# Side-chain substitutions in a minibinder against a chemotaxis protein

The surface covered by the binder consists of an exposed β-strand edge, a neighbouring hydrophobic patch and a positively charged loop. It belongs to a chemotaxis signal transduction protein from Pseudomonadales, the target of a 67-residue minibinder. All structures and effects on binding described here are computed, not measured.

Target sequence: MNLAQSSDSSFDAAHALSVQHLSFRVRDAAYALPIDLVREIIEYHDVTSVPMMPAFIHGVINLRGNVVPVLDLAARFGFELTRPDKRTCIVIIDLAMEEHHQRIGLVVDAVDAVLDIDPQLVVPPPPFGAGIRTDFIAGMARNEQSFTIILNVAQVLSLDDIRQLSLAVSKGS

Starting binder: MNVRPRVKYNPEKKEYELELISKDTGEVVAIMIIDDDEEGSIKKVYFKEYKYLAEIIKLRKEFLASR

Predicted starting complex, target first:
């Protein structure tokens, strides 16, 4: 029985190339992630800064009594921290870990659409990149006259760091 | 997909509530609150399953295009 493989499948490159993706904007570019990771979308709320978290974790929010870590995608990509406006959203995704689900909020400049991505039409990023680290990119999808960057969610979130944090919390149980 | 749309307007908040209603059960299976502005800025989305998330985002795009 490959139970460990089932917990990894939601974050791997094959999952990133599934058919439906939520597309959203960060700065001047369109990005996408598999829609089945999404559990909730809310308007931006002020994020509580937490100095003991890794630098790419912007802080936390209180979501109906639960503390949810929040990552600012612009800052993660090496841009300045998001300056929120009416279109700014937090996309809550759900990461299947071995014994529980971990919720993470992603700050984005705007939610755009749902894309039906044909995996055979997905191309690798150009050699000089797409303005962000190449290991954050699972592929590029053409949508009429533009490209959407398909994120490698495991790399963007530093999934190994999240797993180590989750394992440390679960030691007392 | 076996759902029907419903749109409500709240003039006090200047918001639209976009809803998906199951034709099988009559239950609301997704709700999206958007501002009454040109962009239809998303305030909140609730959905029972991710297939309804895809459908309600599509509804928002169609609604904004039609008004």
């Amino acid at each position: 029985m490959n139970l460990a493989q089932s917990s990894d499948s939601s974050f791997d490159a094959a999952h990133a190339l599934s058919v439906q993706h939520l597309s959203f904007r960060v700065r001047d570019a369109a990005y996408a992630l598999p829609i089945d990771l999404v559990r909730e979308i809310i308007e931006y709320h002020d994020v509580t800064s937490v100095p003991m978290m890794p630098a790419f974790i912007h802080g936390v929010i209180n979501l109906r009594g639960n503390v949810v870590p929040v990552l600012d995608l612009a800052a993660r990509f090496g841009f300045e921290l998001t300056r929120p406006d009416k279109r700014t959203c937090i996309v809550i995704i759900d990461l299947a870990m071995e014994e529980h689900h971990q919720r993470i909020g992603l700050v984005v400049d705007a939610v755009d659409a749902v894309l039906d991505i044909d995996p055979q039409l997905v191309v690798p990023p150009p050699p000089f990149g797409a303005g962000i680290r190449t290991d954050f990119i699972a592929g590029m999808a053409r949508n009429e006259q533009s490209f959407t960057i398909i994120l490698n969610v495991a790399q963007v979130l530093s999934l190994d760091d999240i797993r180590q944090l989750s394992l440390a919390v679960s030691k007392g149980s | 997909m076996n759902v029907r749309p419903r749109v409500k307007y709240n003039p006090e908040k200047k918001e639209y509530e976009l809803e998906l209603i199951s034709k099988d059960t009559g239950e609301v299976v997704a709700i999206m609150i958007i501002d009454d502005d040109e962009e239809g800025s998303i305030k909140k989305v609730y959905f029972k399953e991710y297939k309804y998330l895809a459908e309600i985002i599509k509804l928002r795009k169609e609604f904004l295009a039609s008004r």

Initially, K43 and V45 in the binder's fourth strand form backbone hydrogen bonds with target E43 and I41. Binder Y50, L53, A54 and I57, in the following helix, cover target I35, D36, V38, A113 and V114, while the preceding loop meets target K86, R87 and V111. Each mutant is built from and compared with the template, the best design up to that point.

## 1. A54E

A54E is expected to reduce affinity sharply. Binder A54 rests against target V114, whereas the mutant cannot be placed reliably on the target. A longer, charged side chain probably fits poorly against this nonpolar surface. The starting design remains the template.

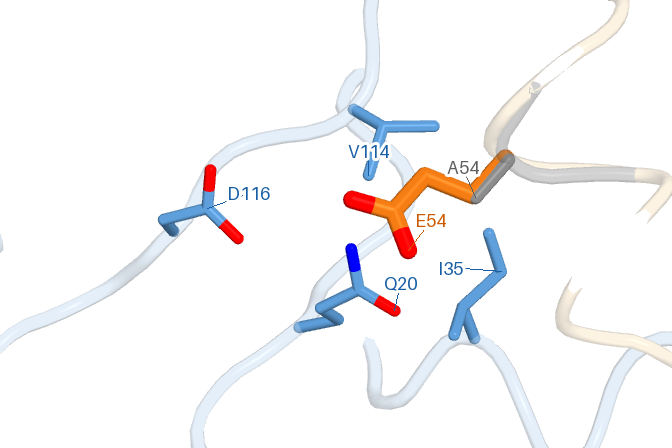
A54E laid onto the template's pose, with the old side chain in gray, the new one in orange and target Q20, I35, V114 and D116 in blue. Here and below, any dashes link polar atoms that lie close in one sampled model; the text follows the consensus of the predictions, so the two can differ.

## 2. I42Y and K44F

The predicted effect of I42Y with K44F is strongly negative. In the template, binder I42 contacts target V111, and binder K44 only grazes target I41 and I42. The mutant has no dependable binding geometry and is discarded. Added aromatic bulk may disturb the strand pairing, but neither substitution is isolated.

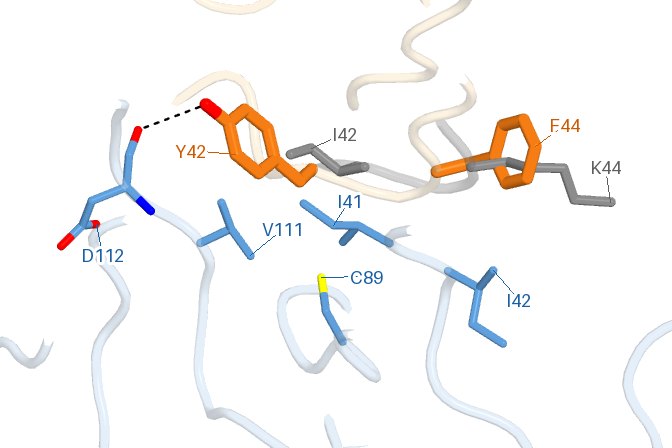
I42Y and K44F beside target I41, I42, C89, V111 and D112.

## 3. K43Y and K44L

Combining K43Y and K44L makes the modelled interaction much weaker. Binder K43 forms a salt bridge with target E43 in addition to their backbone pairing, and tyrosine cannot supply that charge. This may explain why no convincing complex emerges, although K44L could contribute. Both lysines stay.

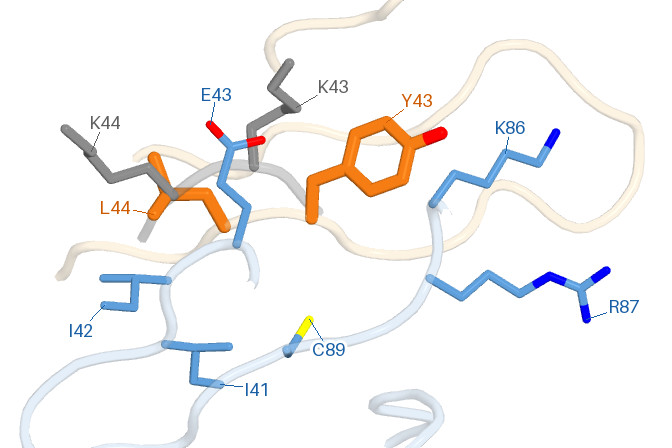
K43Y and K44L near target I41, I42, E43, K86 and R87.

## 4. K44M, Y50M and A54Y

The mutant carrying K44M, Y50M and A54Y underperforms badly in silico. Template Y50 lies against target D36, and A54 against target V114, but the mutant's placement is too uncertain to assign contacts. Crowding at binder position 54 would agree with A54E, though the other substitutions may matter too. None is kept.

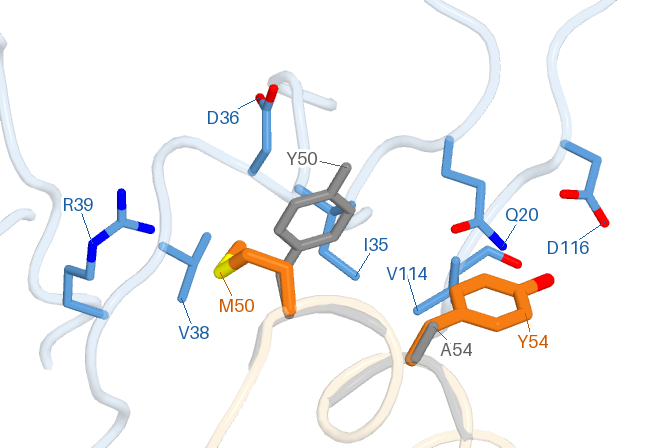
Y50M and A54Y laid onto the template's pose, near target I35, D36, V38 and V114.

## 5. D37Q, K44F and V45R

Together, D37Q, K44F and V45R have a large negative predicted effect. Glutamine removes the charge with which binder D37 pairs with target K86, and arginine puts a charge where binder V45 meets the nonpolar target I41. Either could be harmful, as could K44F. No reliable bound arrangement is found, and the template stands.

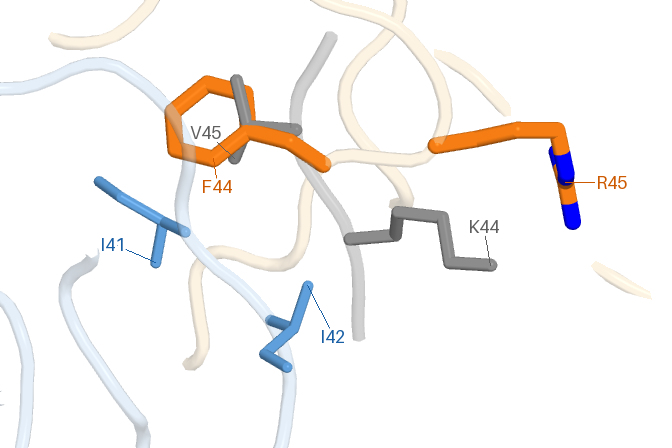
V45R and K44F superimposed on the template's pose, beside target I41 and I42.

## 6. K43V and V45I

With K43V and V45I, affinity is expected to fall steeply. Both positions pair with the target strand in the template, while the mutant lacks a well-defined pose. Valine and isoleucine generally suit β-strands, so losing the charge opposite target E43, or adding bulk against target I41, seems a likelier cause than poor strand formation. The pair is dropped.

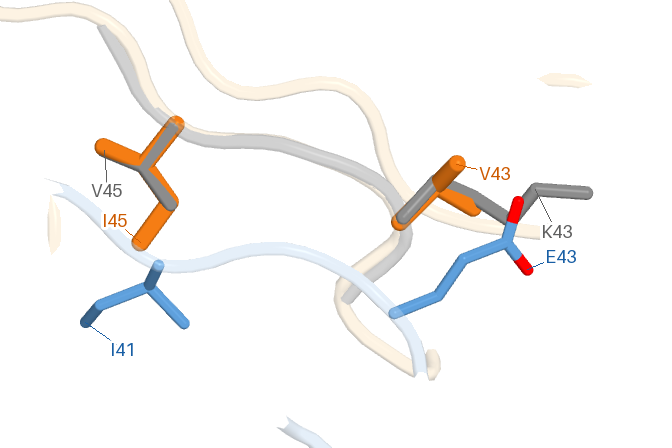
K43V and V45I laid onto the template's pose, opposite target E43 and I41.

## 7. Y50S and I57W

The Y50S and I57W mutant outperforms the template in silico. Where binder Y50 leaned on target D36, serine hydrogen-bonds to it and touches target I35. Binder I57 contacted target A113 and V114; tryptophan covers target I41, V111 and A113 and hydrogen-bonds to the backbone of D112. Binder I42 loses its packing against target V111.

Broader hydrophobic coverage and the new hydrogen bonds are both plausible sources of the gain, which cannot be assigned to either substitution. This mutant becomes the template.

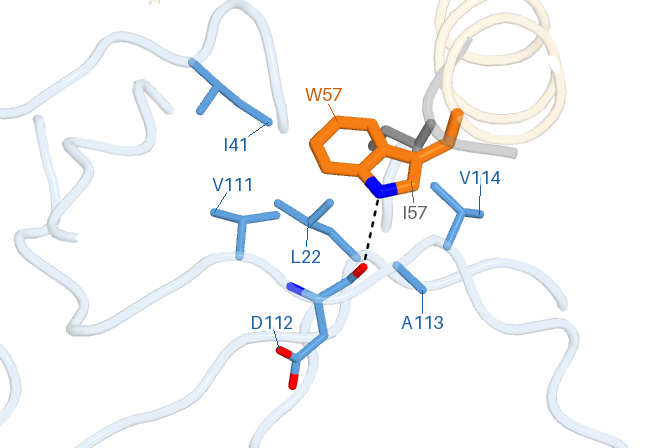
I57W among target L22, I41, V111, D112, A113 and V114.

## 8. I42Q

I42Q greatly weakens the modelled interaction. Binder I42 now only brushes target E43, and glutamine adds a hydrogen bond to the backbone of target V111. However, binder W57 loses contact with target I41. The new bond may not repay that loss and the cost of taking a polar amide out of water. Isoleucine is retained.

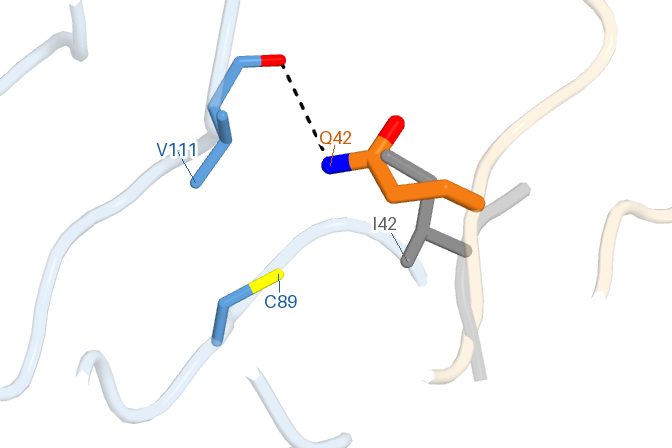
I42Q beside target C89 and V111.

## 9. L53F

For L53F, the predicted effect is strongly negative. Binder L53 sits against target I35 and V38, whereas phenylalanine leaves V38 and touches target L22, I35, I41 and V114. Meanwhile, binder E39 loses a salt bridge to target R87, S50 its hydrogen bond to target D36, and A54 its contact with target V114. The larger ring appears to shift the rest of the interface, and the template keeps leucine.

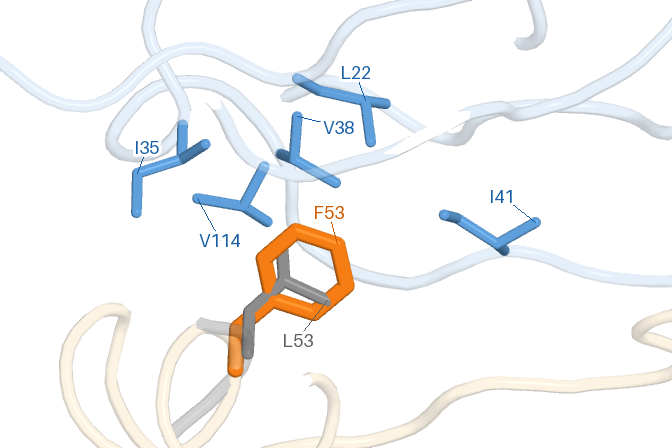
L53F among target L22, I35, V38, I41 and V114.

## 10. S41H

S41H is expected to enhance affinity. Binder S41 hardly reaches target K86 in the current template, but histidine lies against both K86 and R87. Fuller contact with this target loop may account for the benefit. H41 joins S50 and W57 in the template.

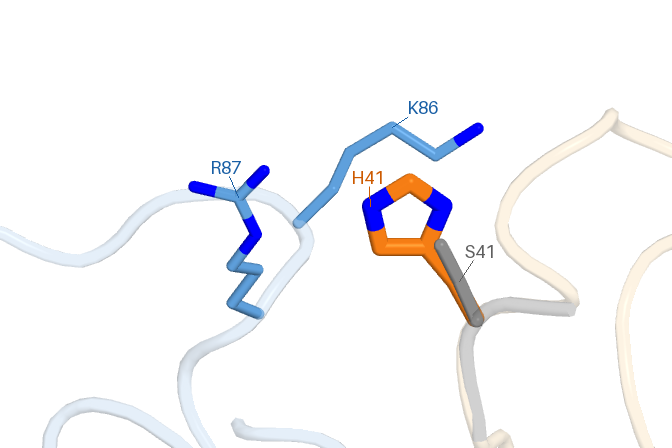
S41H next to target K86 and R87.

## 11. E39D, H41N and W57F

With E39D, H41N and W57F, the modelled interaction gets stronger. Binder E39 had a salt bridge to target R87, while the shorter D39 makes no persistent contact. Binder N41 keeps target K86 but releases R87. F57 gives up the hydrogen bond to target D112, yet retains the tryptophan's packing partners and adds target L22 and V114. Binder I42 also regains target V111.

A better fit of phenylalanine to the hydrophobic patch is a reasonable inference, although its contribution is not separated from the loop changes. All three substitutions are carried forward.

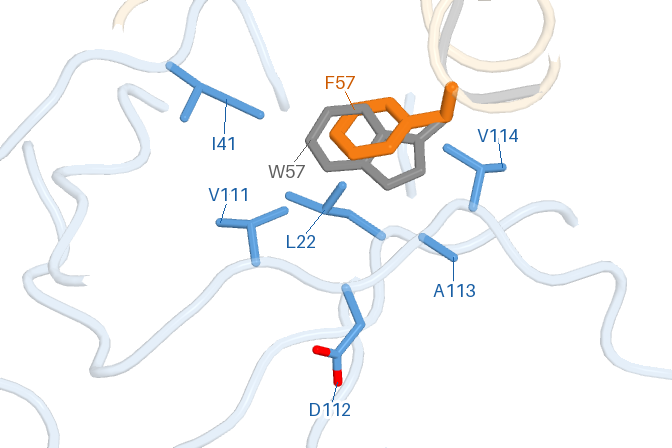
W57F with the old binder laid onto the new pose, among target L22, I41, V111, D112, A113 and V114.

## 12. K43N and V45I

The K43N and V45I mutant underperforms by a wide margin in silico. Backbone pairing survives, but the salt bridge to target E43 disappears and binder E15 comes near that like-charged residue. Binder I42 and F57 lose target V111 and I41, respectively, and the binder loop trades N41's contact with target K86 for polar bonds to R87. Uncompensated negative charge and looser packing may both contribute. The template is unchanged.

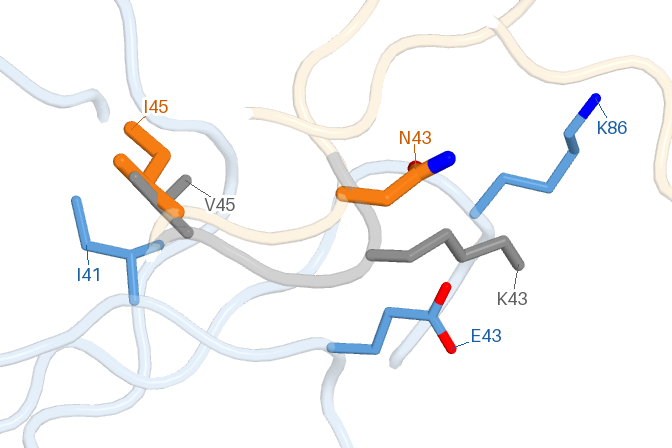
K43N and V45I with target I41, E43 and K86.

## 13. L53E

A large reduction in affinity is expected from L53E. Like leucine, glutamate contacts target I35 and V38, which probably leaves its charge in unfavorable nonpolar surroundings. Binder K43 and S50 lose packing against target E43 and I35, and a new hydrogen bond from binder R60 to the backbone of target D112 apparently fails to compensate. L53 stays.

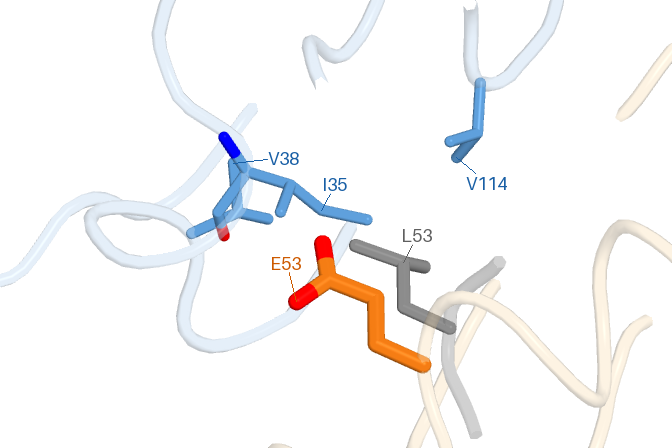
L53E against target I35, V38 and V114.

## 14. N41K, K43R and K44L

The predicted effect of N41K, K43R and K44L together is negative. Binder R43 preserves the salt bridge and backbone bond to target E43, and L44 remains peripheral. Binder K41, however, brings positive charge close to target R87, while A54 and F57 lose target V114 and I41. Repulsion and poorer packing may outweigh a new salt bridge between binder D35 and target K86. The mutant is set aside.

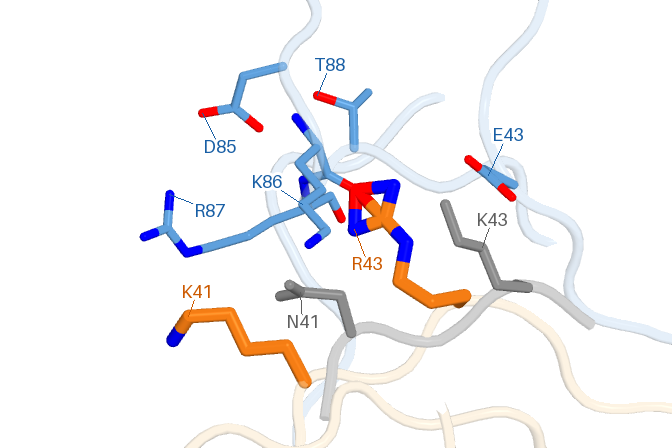
K43R and N41K near target E43, D85, K86, R87 and T88.

## 15. F47M

F47M leaves the modelled interaction about as strong as before. Methionine contacts target V38 and R39, just as phenylalanine does, suggesting that an aromatic ring is unnecessary here. Binder L53 gains target V114 while S50 loses target I35. With no clear advantage, the template retains F47.

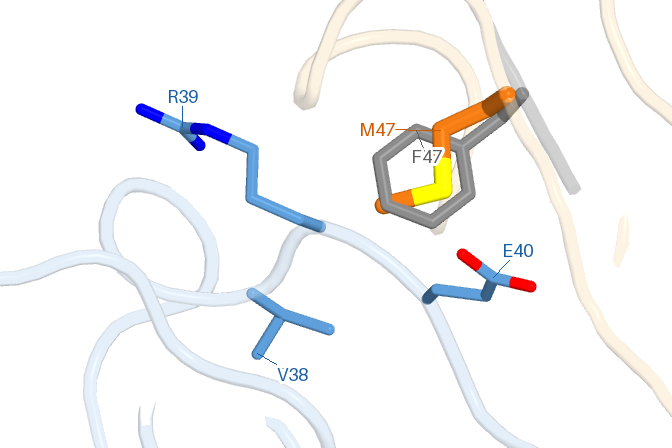
F47M alongside target V38, R39 and E40.

## 16. N41Y and V45F

Pairing N41Y with V45F is expected to reduce affinity greatly. Binder Y41 touches target K86 and R87, as histidine did, and D39 gains a salt bridge to R87. Binder F45 keeps the valine's backbone bond and contact with target I41, but F57 loses that same residue and S50 loses target I35. The ring at position 45 may crowd out F57, although an effect of tyrosine cannot be excluded. Neither substitution is adopted.

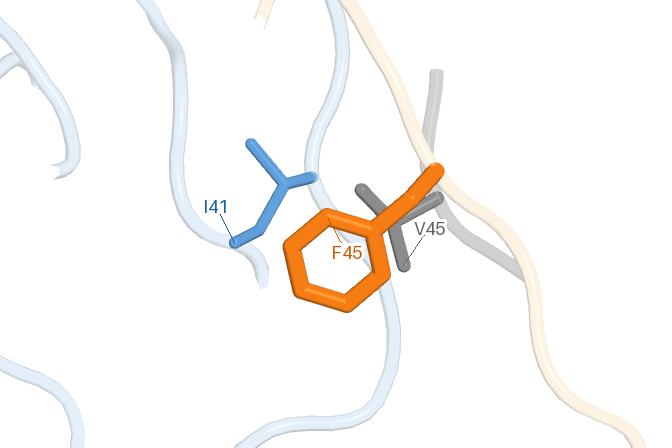
V45F opposite target I41.

## 17. E27D

E27D performs about the same as the template in silico. Neither glutamate nor aspartate at this binder loop position makes lasting contact with the target, and the charge is conserved, consistent with a neutral result. E27 is kept.

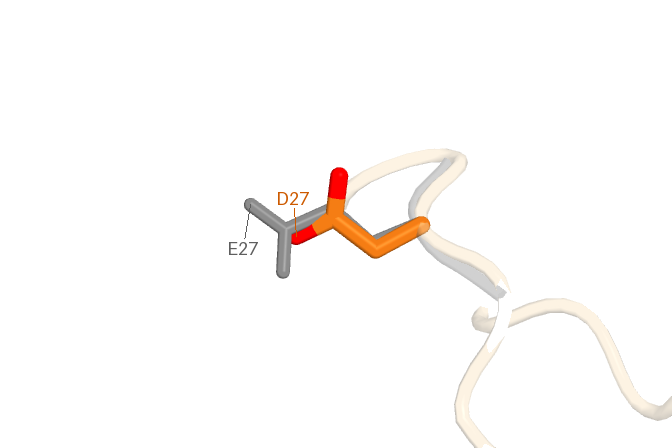
E27D, with no target residue close enough to be drawn.

## Final design and target preferences

The best design is mutant 11, which far outperforms the starting binder in silico and has a confidently predicted interface. Its net substitutions are E39D, S41N, Y50S and I57F.

Final binder: MNVRPRVKYNPEKKEYELELISKDTGEVVAIMIIDDDEDGNIKKVYFKESKYLAEIFKLRKEFLASR

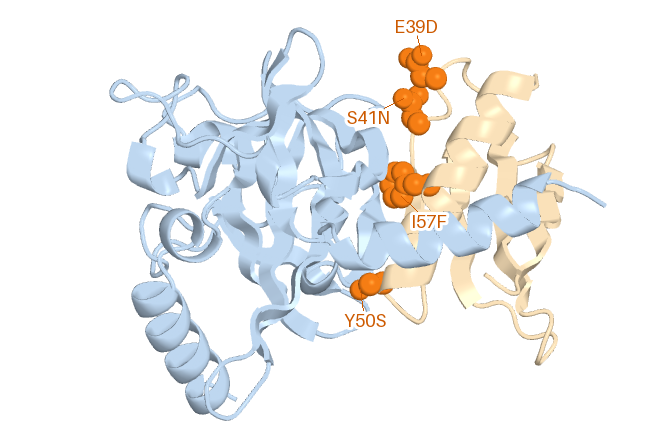
The final complex, with the target in pale blue, the binder in pale orange and the side chains of E39D, S41N, Y50S and I57F as orange spheres.

The predictions favor a binder strand paired with target I41 and E43, using a compact valine at binder position 45 and a positive side chain at 43. Every mutant replacing either residue fares worse, although none changes one alone. Binder position 47 accepts phenylalanine or methionine.

On the binder helix, they favor an aromatic residue at 57 over target L22, I41 and V111 to V114, leucine at 53 against target I35 and V38, and alanine at 54 against target V114. A small hydrogen-bonding residue at 50 complements target D36, though its benefit is not isolated. In the binder loop, the preferred design places acidic D37 and neutral, polar N41 by target K86, and hydrophobic I42 by target V111; a salt bridge to target R87 appears dispensable.

The modelled results argue against negative charge at binder positions 53 and 54, a large ring at 53 and a polar amide at 42, and more tentatively against bulk at 45 or 54 and positive charge beside target R87. Above all, they disfavor gaining a local contact at the expense of the helix's fit to the hydrophobic patch.